User: The target is a lipoyl-binding domain-containing protein from Bacillales, possibly just one domain of it, and the binder is a 74-residue minibinder.

Target sequence: MFEEMITSPYNGVIQQVLIKEKTRIYEWEPLFLIKSEAGELLSVKMGVSGEIQSLEVQEGDNVVPGMVLAYVKEELVVSACD

Starting binder: MEERVRRLIKELAAGGSEGYVEAKRQLFRLAMESDEAFRLVVEGVRELAERFDGEYARAFRIFLRRIIEVREAQ

Modelled complex:
Amino acid sequence: MFEEMITSPYNGVIQQVLIKEKTRIYEWEPLFLIKSEAGELLSVKMGVSGEIQSLEVQEGDNVVPGMVLAYVKEELVVSACD
Amino acid sequence: MEERVRRLIKELAAGGSEGYVEAKRQLFRLAMESDEAFRLVVEGVRELAERFDGEYARAFRIFLRRIIEVREAQ
């Protein structure tokens, strides 16, 4: 099975974690809120669905671009027609 | 294989948001495909985790741990 990385696109601080290990996420739902260096509150979203396998950060953690925040076991819903 | 992994490891070491994350994805997938790729990826990422400090070293340790954990669970 594929495992995908939920990564931060921002430099900042984890303001809020919106997910938990072993729970399901859906495409484009907010997963994390990060407060940027500029003070803007930014959401992390991904176009995958599946189950969170590992949560690597917590509220208050400093993050840099590309840091893995969580791993998700992606559900491959495949239609051969589309 | 060795050249492809080495190139991807260099992209991780260089940074840059566009190439950095994609290089991680490709390395992770390669590490799951063969024992040769797995060994090369682990060796390269471990070296990065030892070379860097701070948040980047933590990021590489998180990446390394997960690669090994998933491969061993197979």

Where do they meet?

Model: The site spans strands and loops of the target, mixing acidic Glu3, Glu4, Glu56 and Asp61 with largely nonpolar Met5, Val64, Met67 and Tyr71. The binder faces it with helices 2 and 4. The structures and binding effects described here may be plausible, but they are computed, not measured.

User: What does the first step, R25H in helix 2, do?

Model: It is predicted to impair binding. The binder's Arg25 forms a salt bridge with target Glu4, which a shorter, mostly neutral histidine would struggle to keep. That is an inference, since the variant cannot be placed reliably on the target.

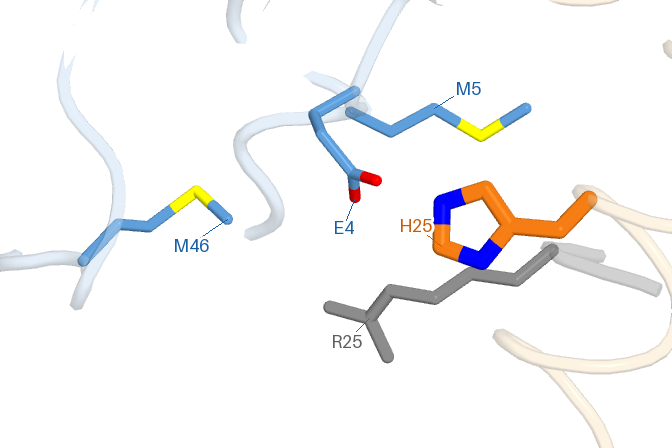
R25H near target Glu4, Met5 and Met46, with the old side chain gray, the new one orange and target residues blue. These views use one predicted model apiece and draw its polar contacts as dashes; some don't hold up in repeat predictions, and the text doesn't count them.

User: And E55W, in helix 4?

Model: Predicted affinity decreases sharply. Glu55 rests against target Val64, and with tryptophan no dependable binding arrangement emerges. The large ring may simply not fit there.

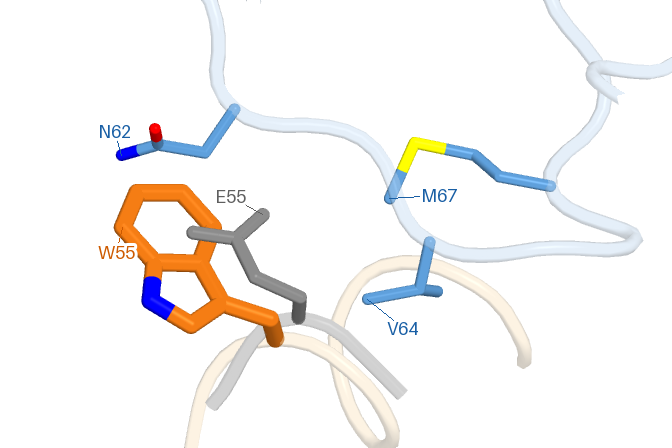
E55W laid onto the earlier design's pose, beside target Asn62, Val64 and Met67.

User: How does V21K fare in helix 2?

Model: It ranks far lower than the start. Val21 lies against target Thr7, a spot that may not accommodate a long, charged lysine, though the variant's position is uncertain.

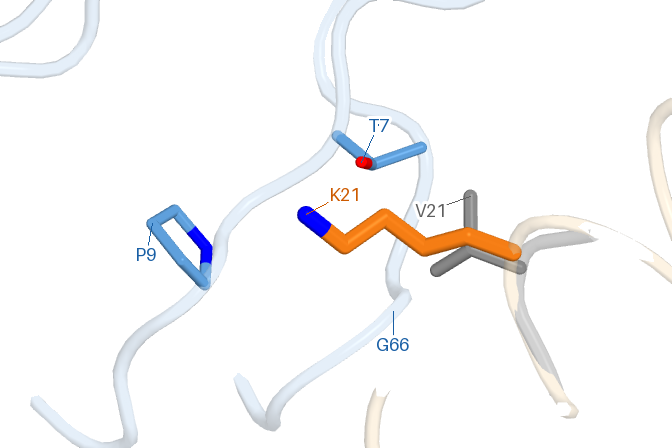
V21K overlaid on the earlier pose, with target Thr7, Pro9 and Gly66.

User: What about R25M?

Model: Predicted binding is reduced, and the modelled complex is unreliable. Methionine keeps much of arginine's length but cannot form a salt bridge with target Glu4. Together with histidine, it suggests that position 25 needs the positive charge.

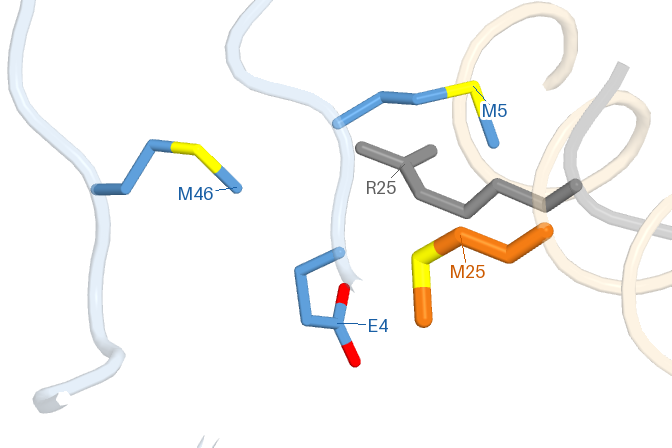
R25M beside target Glu4, Met5 and Met46.

User: What happens with R66H in helix 4?

Model: It is predicted to impair binding severely, so the start remains the best design so far. Arg66 pairs with target Glu3 and leans on target Tyr71. Histidine probably lacks the reach and charge to do both, although its own contacts cannot be established.

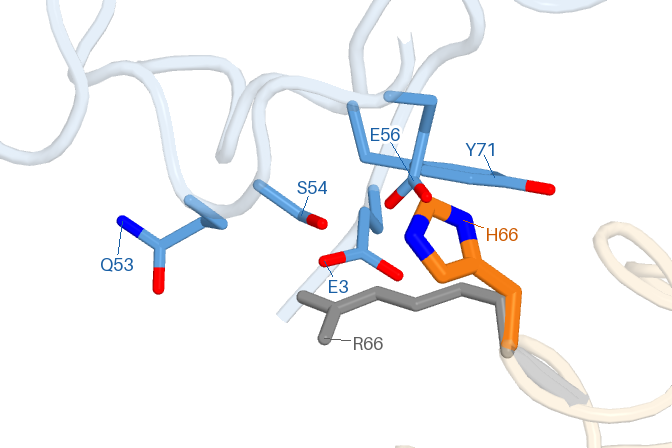
R66H superimposed on the earlier pose, near target Glu3, Glu56 and Tyr71.

User: And F63L, in the same helix?

Model: Predicted binding is improved, and the substitution is carried forward. Phe63 sits against target Met5, whereas leucine only grazes Met5 and Tyr71. Meanwhile, the binder's Phe28 gains contact with target Tyr71. A smaller hydrophobic residue may give the surrounding side chains room to settle.

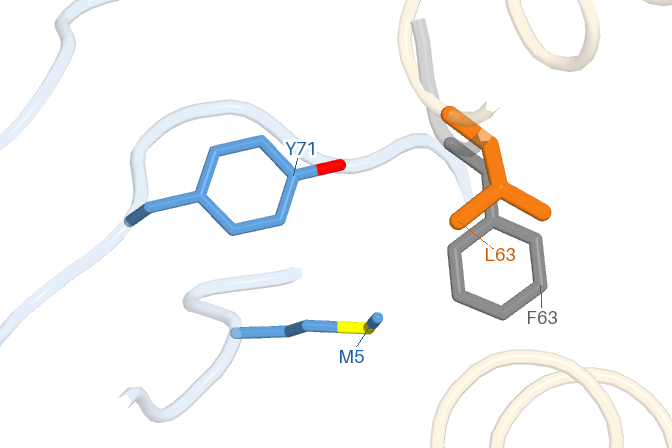
F63L with target Met5 and Tyr71.

User: What does R58T in helix 4 do to that design?

Model: Predicted affinity decreases greatly. Arg58 hydrogen-bonds to the backbone of target Glu56 and forms a salt bridge with target Asp61. Short, neutral threonine is unlikely to replace that pairing, and the variant has no trustworthy placement.

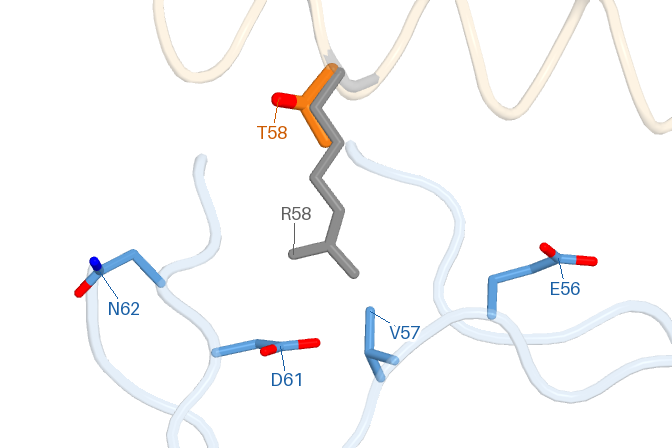
R58T laid onto the earlier pose, with target Glu56, Val57, Asp61 and Asn62.

User: How about K24Q in helix 2?

Model: It ranks higher and becomes the best design so far. Like lysine, glutamine contacts target Met5 and hydrogen-bonds to the backbone of target Gly66. The binder's Arg58 also gains packing against target Asp61. A neutral amide may be easier to bury beside methionine, but such similar contacts leave the reason open.

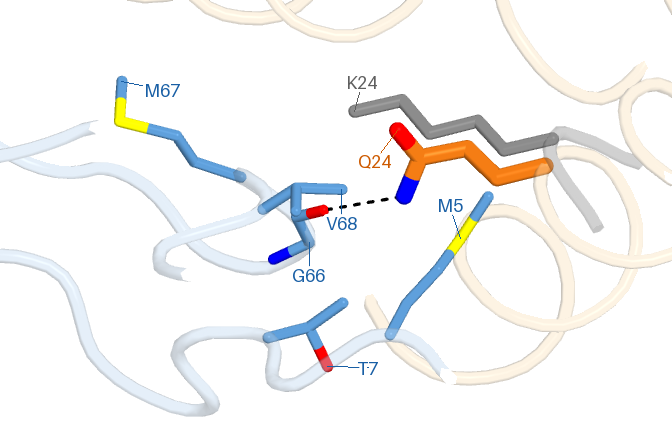
K24Q among target Met5, Thr7, Gly66, Met67 and Val68.

User: What comes of G15V, in a binder loop?

Model: Predicted affinity increases, so Val15 joins Leu63 and Gln24. Neither glycine nor valine has lasting contact with the target here. Elsewhere, binder Tyr56 gains a hydrogen bond to the backbone of target Pro65, and binder Arg29 recovers its starting salt bridge with target Glu4. The binder's Val21 and Arg58 lose their packing against target Thr7 and Asp61, respectively. Valine might act indirectly by restricting the loop's flexibility.

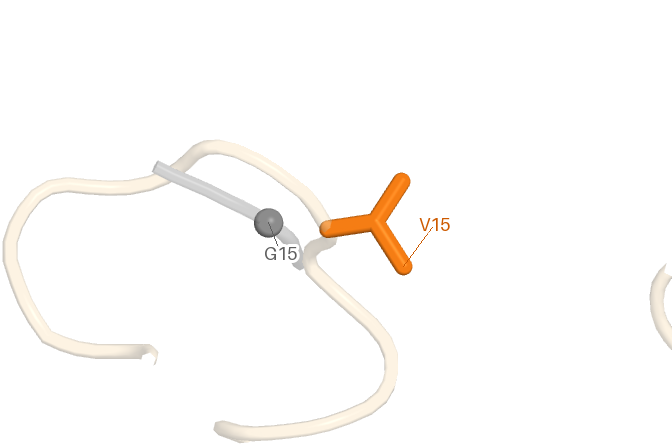
G15V, with no target residue close enough to be drawn.

User: And E55S?

Model: Predicted binding is reduced. In the best design so far, Glu55 touches target Asn62 and Val64. Serine keeps only Val64, while binder Arg58 picks up target Met67. Given the tryptophan result, this position may prefer a flexible side chain of intermediate size.

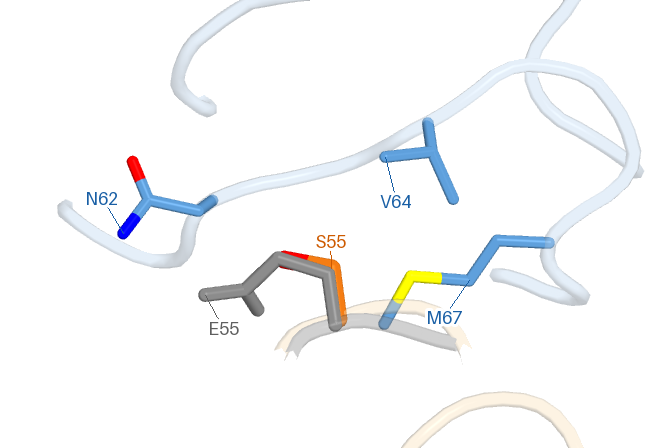
E55S near target Asn62, Val64 and Met67.

User: What does R29P do in helix 2?

Model: It ranks far lower. Arg29 lies against target Phe2 and pairs with Glu4, while proline contacts target Met1 instead. Binder Arg25 gains a hydrogen bond to the target's Met5 backbone, but binder Tyr56 loses its bond to Pro65. Proline removes the charge and, lacking a backbone NH, may also distort the helix.

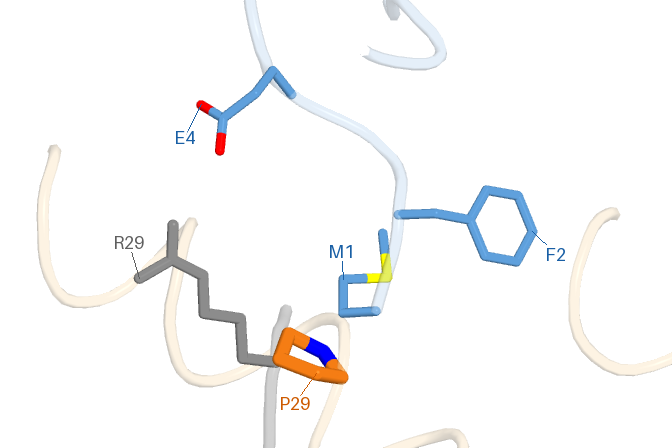
R29P with target Met1, Phe2 and Glu4.

User: How does A59Q in helix 4 compare?

Model: Predicted binding is greatly reduced. Both alanine and glutamine contact target Met67. Binder Arg58 now touches that methionine too, and binder Tyr56 loses its hydrogen bond to target Pro65. Alanine probably allows a close approach that a longer, polar side chain disturbs.

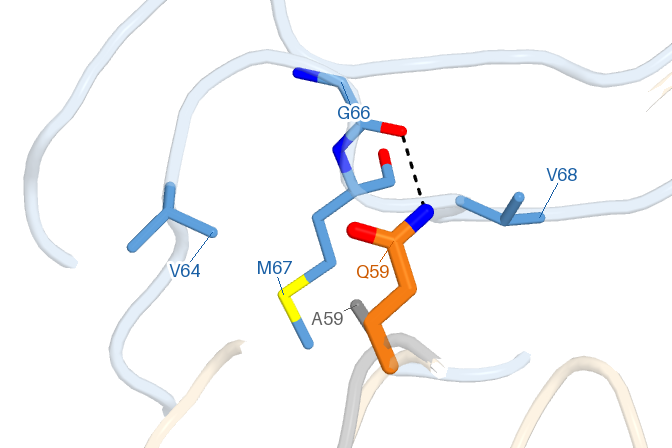
A59Q beside target Val64, Gly66, Met67 and Val68.

User: What about L63F, restoring the original residue?

Model: The reversal is predicted to impair binding, so leucine stays. Phenylalanine replaces light contact with target Met5 and Tyr71 by firmer packing against Met5, and binder Arg58 gains packing against target Asp61. Both directions of this swap thus favor leucine, even though it touches the target less.

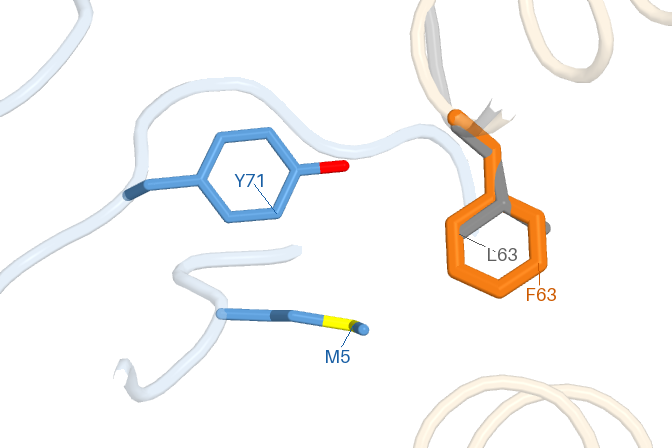
L63F next to target Met5 and Tyr71.

User: And R66V?

Model: Predicted affinity decreases. Valine nestles against target Met5, Glu56 and Tyr71 but gives up arginine's salt bridge with Glu3. Binder Arg58 shifts its hydrogen bond from the backbone of target Glu56 to that of Asn62, and both it and Leu63 gain some packing. Binder Phe28 loses target Tyr71, and Tyr56 loses its bond to target Pro65. As with histidine, the missing charge pair is a likely cause.

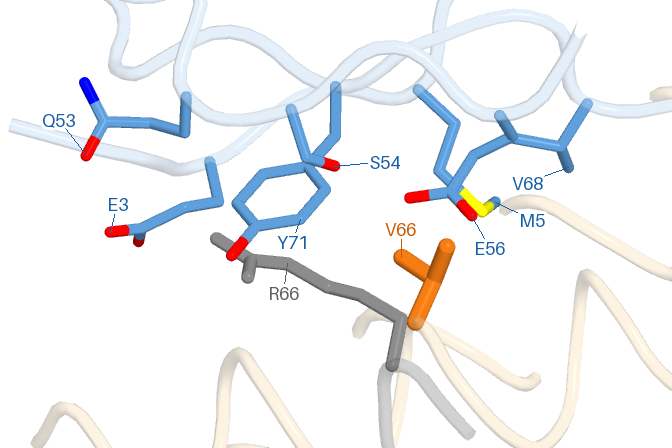
R66V among target Glu3, Met5, Glu56 and Tyr71.

User: What is the effect of E11A in helix 1?

Model: It ranks lower. Neither residue consistently touches the target, so the contacts do not explain this result.

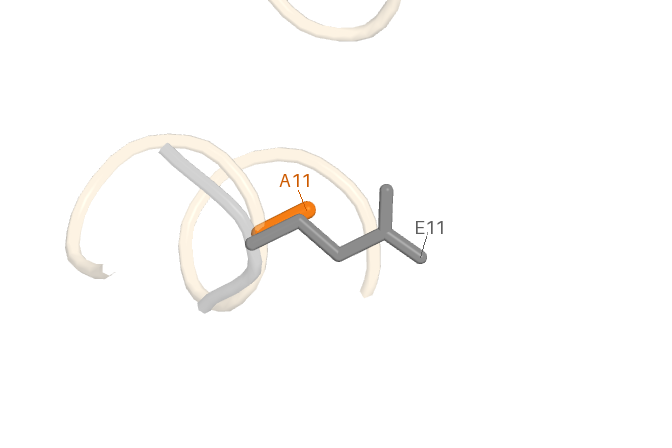
E11A, with no target residue near enough to show.

User: How does Y20N in helix 2 turn out?

Model: It is predicted to impair binding. Tyr20 covers target Gly66, which asparagine hardly reaches. Binder Val21 regains target Thr7, but the binder loses Arg29's salt bridge to Glu4 and Tyr56's hydrogen bond to Pro65. A broad ring probably suits the backbone surface that glycine leaves exposed.

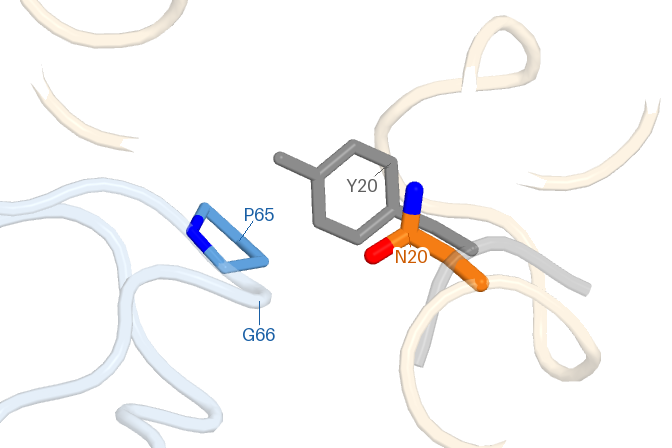
Y20N beside target Pro65 and Gly66.

User: Which design is best overall?

Model: The one carrying G15V/K24Q/F63L. It ranks far higher than the start, and its interface is predicted with confidence.

Its sequence: MEERVRRLIKELAAVGSEGYVEAQRQLFRLAMESDEAFRLVVEGVRELAERFDGEYARAFRILLRRIIEVREAQ

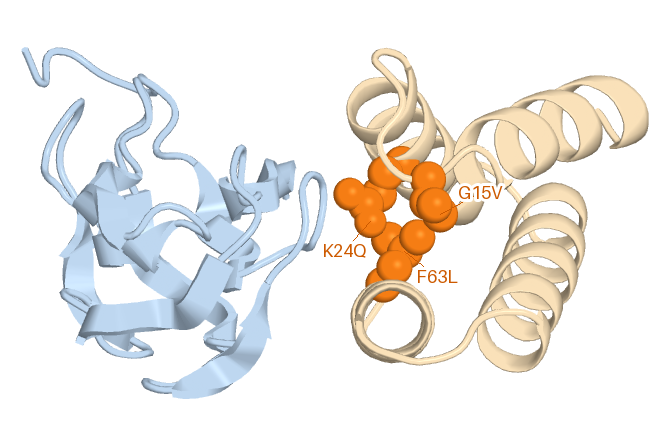
The whole final complex, with the target pale blue, the binder pale orange and the G15V/K24Q/F63L side chains as orange spheres.

User: So what does this target want from a binder?

Model: The predictions favor long, positive side chains facing the target's acids: binder Arg25 and Arg29 at Glu4, Arg58 at Asp61, and Arg66 at Glu3. Binder Arg65 also pairs with target Glu56, though no step tests it.

For packing, they favor an aromatic residue at binder position 20 over target Gly66, a small one at 59 against target Met67, and leucine over phenylalanine at 63. A neutral hydrogen-bond donor suits position 24, glutamate suits 55, and valine is preferred to glycine at loop position 15. The binder's Phe28, Tyr56 and Ile62, never varied here, cover much of the target's nonpolar surface, including Met5, Val64, Val68 and Tyr71.

The predictions argue against replacing the tested arginines, even for extra hydrophobic contact, yet positive charge is not welcome everywhere, as lysine at 21 shows. They also disfavor proline at 29, alanine at 11, added bulk at 55 or 59, and shorter side chains at 20 or 55.